Mutating a nanobody against an ester cyclase

The target is an ester cyclase from Actinomycetota, and the sequence may represent just one domain. The site is a largely helical surface with adjoining loops and strands.

Target sequence: MNSVSERNKHKVRLFVEAVWNQGQLELVDELVAADYIGRVGCAHPGIRGPRGVRQFVASRRRTHPGLYIRIEDQIAEEDRVVTRWQATTSESAGRPPGAPPGAVRCCEGISIVRLIAGKQVDSHTQYSDLTSASAGRSPRSYPGTAGRVRGAQPLATHSPEE

Starting nanobody: QVQLQESGGGLVQAGGSLRLSCAASGTTEIINLMGWYRQAPGKEREFVATILDDGSTLYADSVKGRFTISRDNAKNTVYLQMNSLKPEDTAVYYCAVSLPGRRGFSYWGQGTQVTVSS

Predicted complex (target, then binder):
Amino acid sequence: MNSVSERNKHKVRLFVEAVWNQGQLELVDELVAADYIGRVGCAHPGIRGPRGVRQFVASRRRTHPGLYIRIEDQIAEEDRVVTRWQATTSESAGRPPGAPPGAVRCCEGISIVRLIAGKQVDSHTQYSDLTSASAGRSPRSYPGTAGRVRGAQPLATHSPEE
Amino acid sequence: QVQLQESGGGLVQAGGSLRLSCAASGTTEIINLMGWYRQAPGKEREFVATILDDGSTLYADSVKGRFTISRDNAKNTVYLQMNSLKPEDTAVYYCAVSLPGRRGFSYWGQGTQVTVSS
């Protein structure tokens, strides 16, 4: 539990919970390096630095009420952490009358994050949009269009796609 | 509905130690994120330390190595052990917590004064 890899996993978990799930954007400067670059798929330009991360997370949380990221798995080696995650949201603000409580839109993805001295210095994320609650994954093969975020900026770290 | 009660503040000489406590009540859920912030006169409130329910911690650079955050999940209580205190640590210290899941907002305590004399 005291290896660099284990400490890096814990830093990534803390980032997901505190910043994405709880919205404590003031913590981004302590978790993300000044020269950070995050990328989502082939999208450019990347998300840069703590300010870019704060802006991206704030935007996604505003447009997706109830956004929550669950970490499904983590693997770490040396300075990298790979996190497999699922994101759920309740579109409660736009829910039709009579819709079941807790209707959930799901996304899933994998983020690879590199850390130096406990701060994220870069990330790459690939994701898929699970277009309905509890639905199976798209049958699309890689590098299909599944999971692409139309018009969205790349994610800052192992954050959910838009 | 969540109520926070801080304790443990006071006056201490530079180089001394204090331990702050903050107990959360008004919820049956385990609070997932707990932390400490501080505000000195004439300054903005600043982050000190936070701890996740899995034990993961984060510290402000100004307190690393001197302060230790810990929690007791059964009591929904967070602690801040402050060692090697400096006059620059003088501030009102606030406990803050966040509930898991859908809420995404923080509750704050009333604050406890810590004064470090030179």

Every structure and every effect on binding described here is computed, not measured. Residues are numbered sequentially along each chain, without an antibody numbering scheme.

At the start, the binder's CDR2 lies against target H10, R13, L14, L27 and their neighbours, CDR1 meets target E17 and A18, and CDR3 reaches target Q22. Each variant is made from the best design so far, the incumbent.

1. Does L to T at position 99 give the target a stronger partner than the starting design? Result: No, an equivalent one is predicted. In CDR3, leucine and threonine alike only graze target Q22, which may be why the choice matters little. Binder G104 gains a hydrogen bond between its backbone and that of Q22, without evident benefit. The starting design stays.

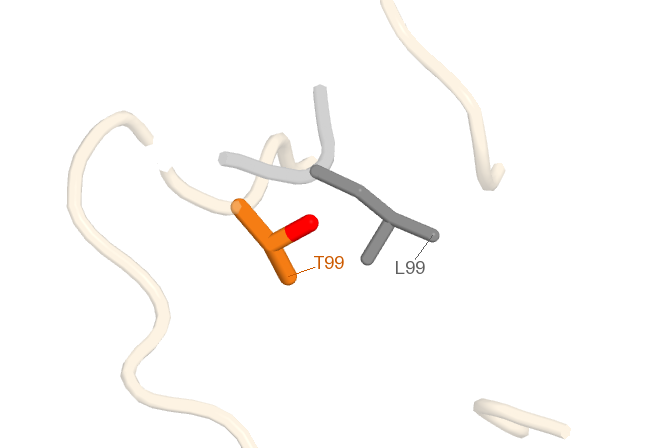
L to T at position 99, old side chain gray and new orange, with no target residue (blue in close-ups) near enough to draw. Here and below, any dashes link polar atoms that lie close in one sampled model; the description keeps to bonds found in a majority of the models.

2. What does S to G at position 56 do to binding? Result: It strengthens predicted binding. Serine in CDR2 rests against target H10, whereas glycine only brushes H10 and L14, and binder L58 loses its contact with target L14. These contacts do not explain the gain. The mutation is carried forward in a new incumbent.

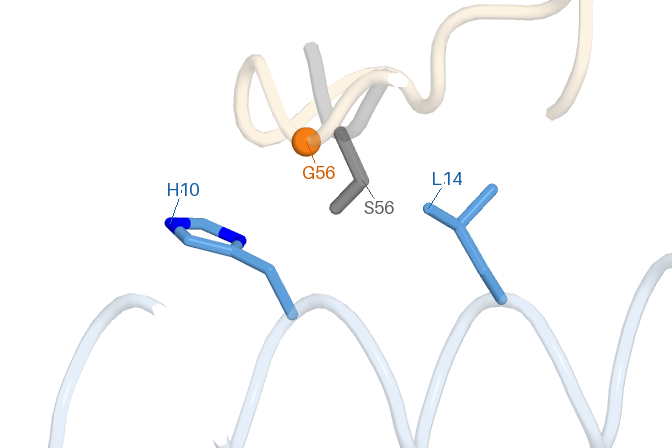
S to G at position 56, with target H10 and L14.

3. How do L to I at position 52 and L to H at position 58 change binding? Result: They erode predicted binding severely. In the incumbent's CDR2, L52 lies against target R13, L14 and E17, and L58 against target L27, E30 and L31. The variant cannot be placed reliably on the target. Polar histidine may suit that leucine-rich patch poorly, but the altered branching at 52 could also contribute. Neither mutation is kept.

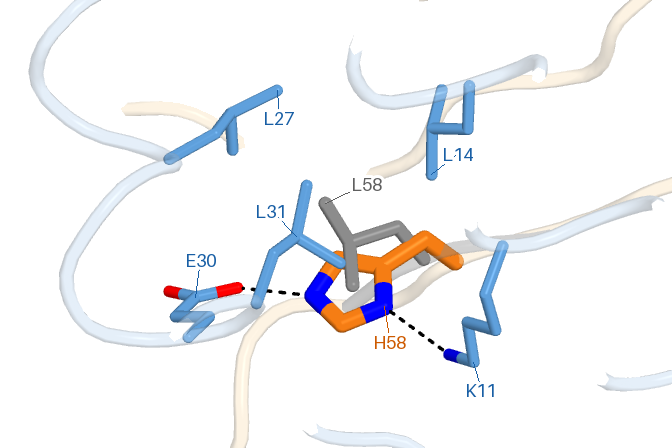
L to H at position 58, with target K11, L14, L27, E30 and L31.

4. How does a variant with L to N at position 52, S to I at 98 and R to H at 103 compare with the incumbent? Result: Its predicted affinity falls far short. In the incumbent, L52 supplies nonpolar packing, S98 touches target Q22, and R103 in CDR3 lies along target P65 and G66, hydrogen bonding to the backbone of P65 and L67. The variant has no dependable bound structure, and we cannot apportion the loss. The incumbent stands.

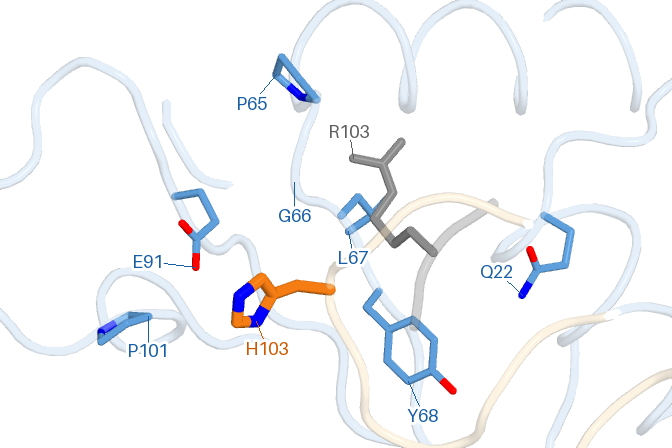
R to H at position 103, overlaid on the earlier design's pose, with target residues including Q22, P65, G66, L67 and Y68.

5. If the binder carried T to R at position 50, L to S at 58 and R to G at 103, would binding get stronger? Result: No, it is predicted to weaken greatly. T50 in CDR2 only skims target L14, and how the variant would sit is uncertain. Plausibly, arginine brings bulk and charge beside that leucine, serine gives up nonpolar packing, and glycine cannot reach the target loop around G66. All three are discarded.

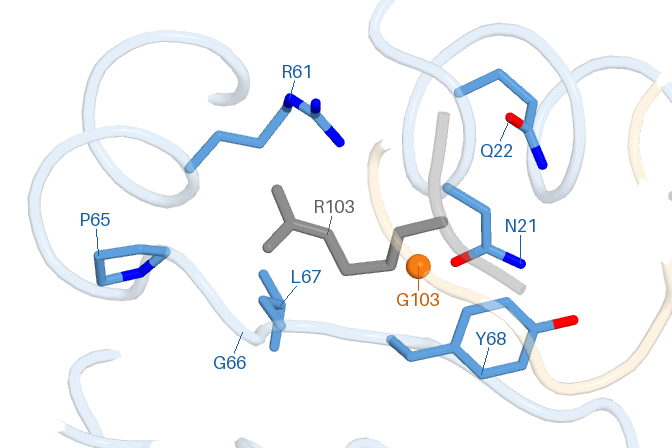
R to G at position 103, overlaid on the earlier design's pose, with target residues including R61, P65, G66 and L67.

6. Does L to V at position 33, with F to L at 105, help or hurt? Result: It hurts predicted binding. In CDR1, leucine covers target E17 and A18, while valine retains only E17. In CDR3, phenylalanine rests on target Q24, while leucine merely grazes Q22. Both side chains shrink, so lost packing is a likely cause, at either position or both. The incumbent stays.

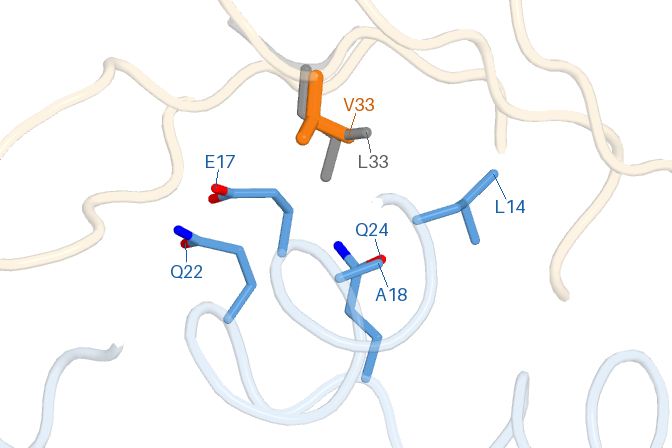
L to V at position 33, with target L14, E17, A18, Q22 and Q24.

7. Does L to K at position 33 give the target a stronger partner? Result: No, a much weaker one is predicted. You might expect lysine to pair with target E17, yet no credible bound arrangement emerges. Leucine packs against both E17 and A18, which suggests that this spot needs a nonpolar fit and tolerates a partly buried charge badly. This mutation comes alone, so the loss belongs to it, and leucine stays.

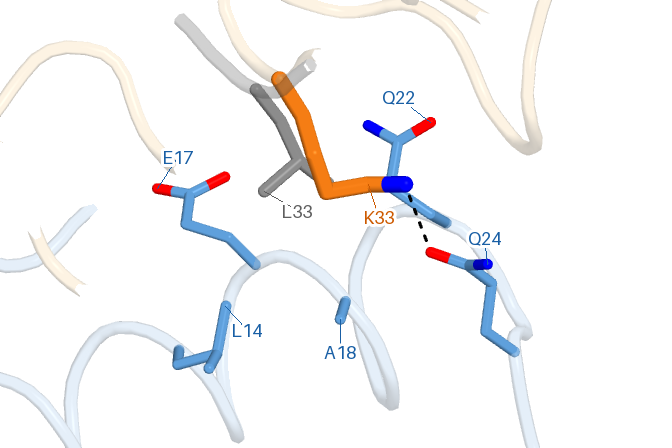
L to K at position 33, with target L14, E17, A18, Q22 and Q24.

8. What do L to A at position 58, G to D at 101 and R to W at 103 do to binding? Result: They weaken predicted binding sharply. In the incumbent, L58 covers the target's leucine patch, G101 in CDR3 makes a backbone hydrogen bond with target Y68, and R103 bonds to the adjoining loop. The variant's placement is too uncertain to read new contacts. Alanine may be too short, or aspartate and tryptophan may fit poorly. None is retained.

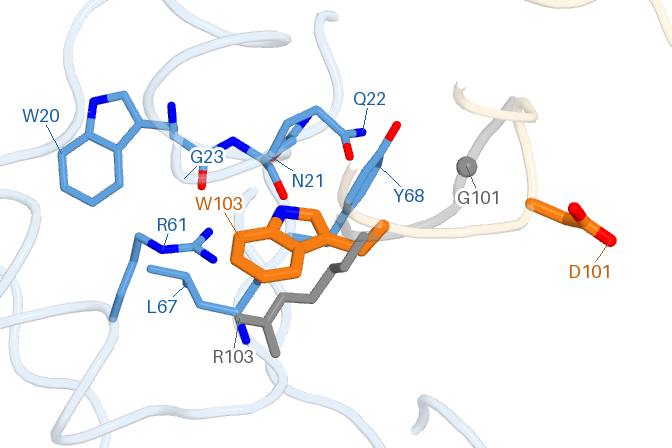
R to W at position 103 and G to D at 101, overlaid on the earlier design's pose, with target residues including N21, Q22, R61, L67 and Y68.

9. How do G to A at position 56, L to V at 58 and G to K at 104 change binding? Result: They boost predicted binding. Alanine settles against target H10 and L14, which glycine only brushes. Valine keeps target L27, E30 and L31 and adds L14. In CDR3, lysine keeps a backbone hydrogen bond with target Q22 but loses one with N21. Binder L33 and F47 also gain packing against target Q22 and E26, respectively. Better coverage of L14 may explain the gain, though no mutation is isolated. All three enter the new incumbent.

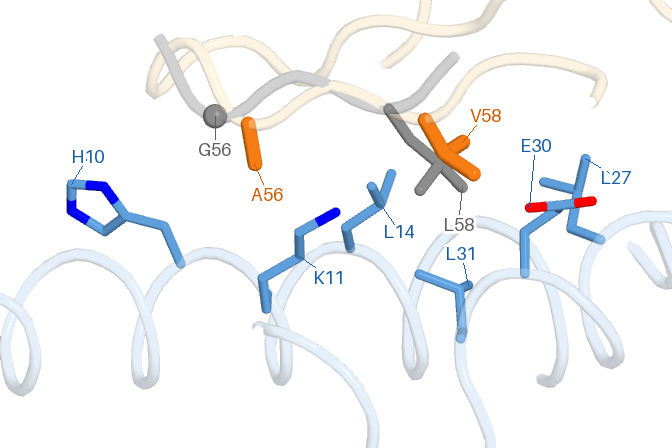
L to V at position 58 and G to A at 56, with target H10, K11, L14, L27, E30 and L31.

10. How does a variant with Y to N at position 59 and S to V at 98 compare in affinity? Result: It is predicted to match the incumbent closely. In CDR2, either residue at 59 scarcely reaches target E30. Valine at 98 trades serine's hydrogen bond to target Q22 for packing, and binder G101 loses its backbone bond with target Y68. These changes may be small or may cancel. The incumbent stays.

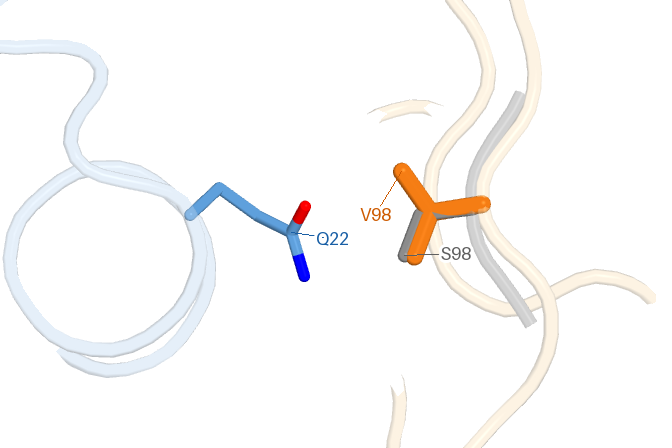
S to V at position 98, with target Q22.

11. If the binder carried D to P at position 54 and F to Y at 105, would binding get stronger? Result: No, it is predicted to weaken instead. Aspartate in CDR2 touches target H10 and forms a salt bridge with R13, while proline holds no lasting contact. Tyrosine keeps the packing against target Q24 and adds a hydrogen bond to it, but binder positions 105 and 98 both lose their bonds with target Q22. The missing salt bridge and Q22 bonds are all plausible causes. Neither mutation is kept.

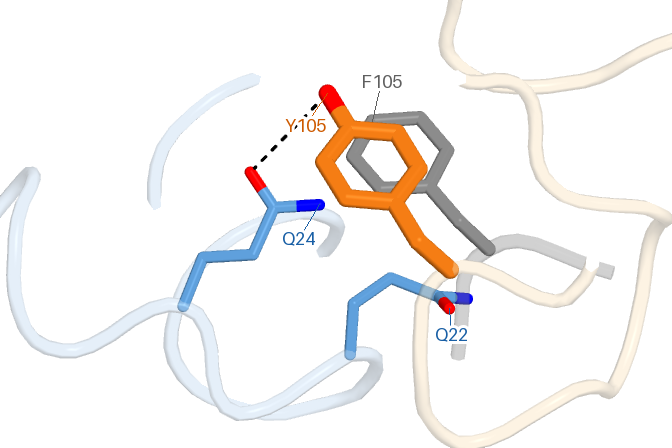
F to Y at position 105, with target Q22 and Q24.

12. Does D to F at position 54, with F to L at 105, help or hurt? Result: It hurts predicted binding badly. Phenylalanine lies against target H10 and R13 but cannot form the salt bridge. Leucine still meets target Q24, without the backbone bond to Q22. Binder L33 shifts from target E17 and Q22 to Q24, and binder L52 leaves target R13. New framework contacts with target E26 and E30 apparently cannot compensate. The incumbent stands.

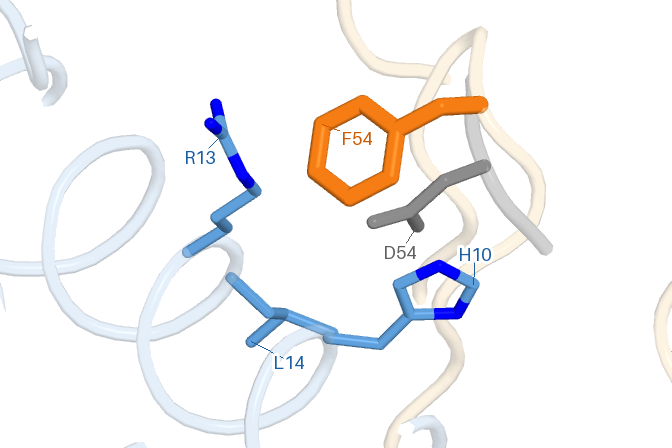
D to F at position 54, with target H10, R13 and L14.

13. Do D to L at position 54, G to D at 101 and R to E at 102 give the target a stronger partner? Result: No, a far weaker one is predicted. Leucine still touches target H10, but the salt bridges from binder D54 and D53 to target R13 both vanish. In CDR3, D101 packs and hydrogen bonds with target Y68, and E102 keeps the backbone bond with target Q22. Binder R103 loses its bond to target L67, though it escapes the like charge of R61. Losing the R13 pairings may dominate, but a more acidic CDR3 could share the blame. All three are discarded.

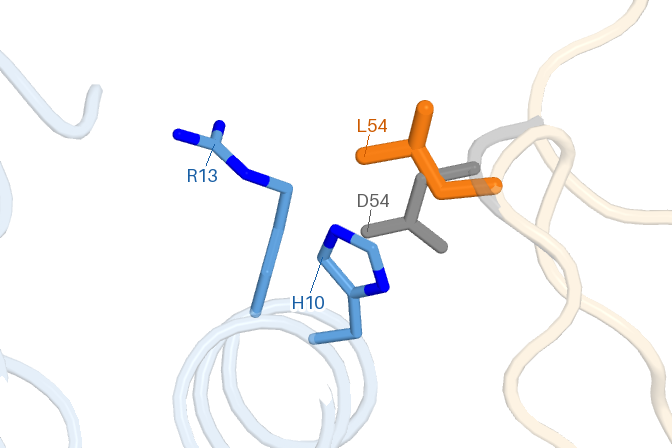
D to L at position 54, with target H10 and R13.

14. What do L to Y at position 33 and F to L at 105 do to binding? Result: They weaken predicted binding greatly. Tyrosine retains target E17, A18 and Q22, while leucine at 105 keeps target Q24 but loses the backbone bond with Q22. Binder Y37 and F47 lose their contacts with target E26, and binder V58 loses target L27. Perhaps the bulkier residue at 33 nudges the surfaces apart, though its effect cannot be separated from that of 105. The incumbent stays.

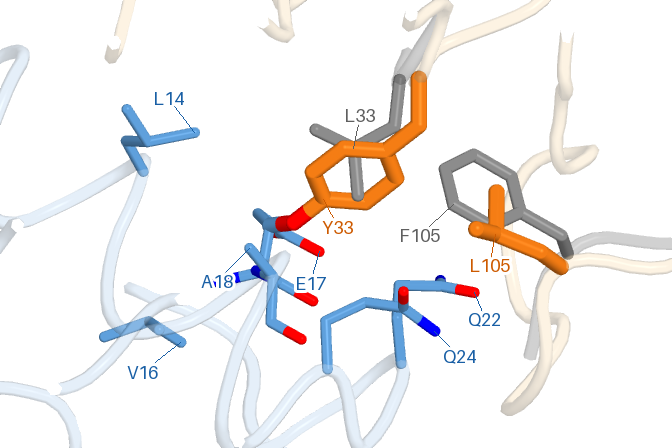
L to Y at position 33 and F to L at 105, with target residues including E17, A18, Q22 and Q24.

15. How does Y to K at position 59 change binding? Result: It leaves predicted binding as is. Lysine could in principle pair with target E30, but like tyrosine it makes only glancing contact, suggesting that this position is peripheral. Tyrosine stays.

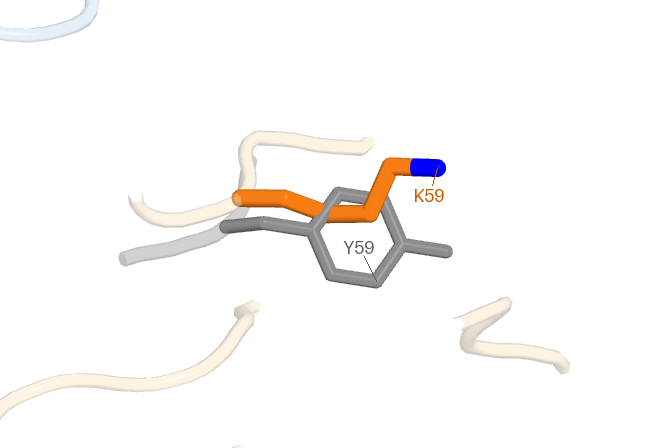
Y to K at position 59, with no target residue near enough to draw.

16. How does a variant with R to S at position 102 and F to W at 105 compare in affinity? Result: It is predicted to outperform the incumbent. Both positions keep their backbone hydrogen bonds with target Q22, and tryptophan rests on target Q24 as phenylalanine does, so the contacts do not explain the gain. A broader ring may cover Q24 better, or shedding arginine may help. Both mutations are carried forward.

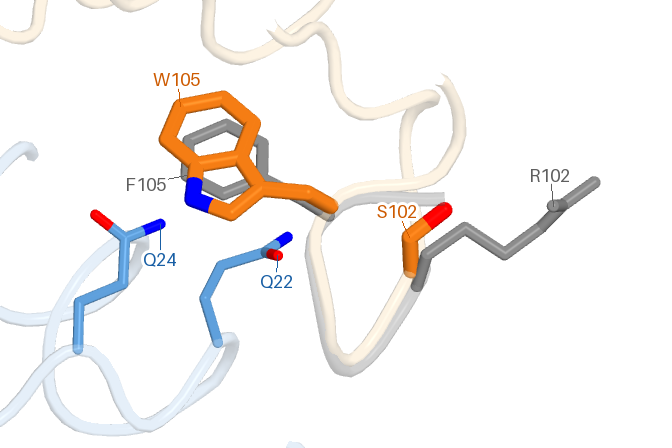
R to S at position 102 and F to W at 105, with target Q22 and Q24.

This last variant is the best overall, differing from the start by A56, V58, S102, K104 and W105. Its interface is modelled with confidence, and its predicted binding is far better than the starting design's.

Final sequence: QVQLQESGGGLVQAGGSLRLSCAASGTTEIINLMGWYRQAPGKEREFVATILDDGATVYADSVKGRFTISRDNAKNTVYLQMNSLKPEDTAVYYCAVSLPGSRKWSYWGQGTQVTVSS

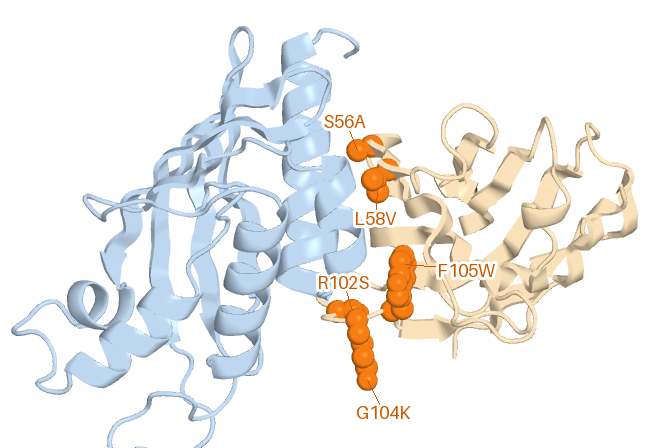
The final complex, target pale blue and binder pale orange, with side chains that differ from the start as orange spheres.

What, then, does this target want? In CDR2, the predictions favor nonpolar side chains around target L14: leucine at 52, a small alanine at 56, and valine at 58, which also covers target L27 and L31. They favor aspartate at 54, paired with target R13, and leucine at CDR1 position 33, over target E17 and A18. Framework Y37 and F47 support the interface around target Q24, E26 and L27, though neither is varied.

In CDR3, the predictions favor backbone hydrogen bonds from positions 102, 104 and 105 to target Q22, a large aromatic ring such as tryptophan at 105 against target Q24, and arginine at 103 reaching the backbone of target L67. Binder position 59 appears tolerant.

The clearest thing to avoid is lysine at binder position 33. The predictions also disfavor valine or tyrosine there, loss of the acid at 54, polar or very small residues at 58, and leucine at 105, although these lessons come from combined mutations and are less certain.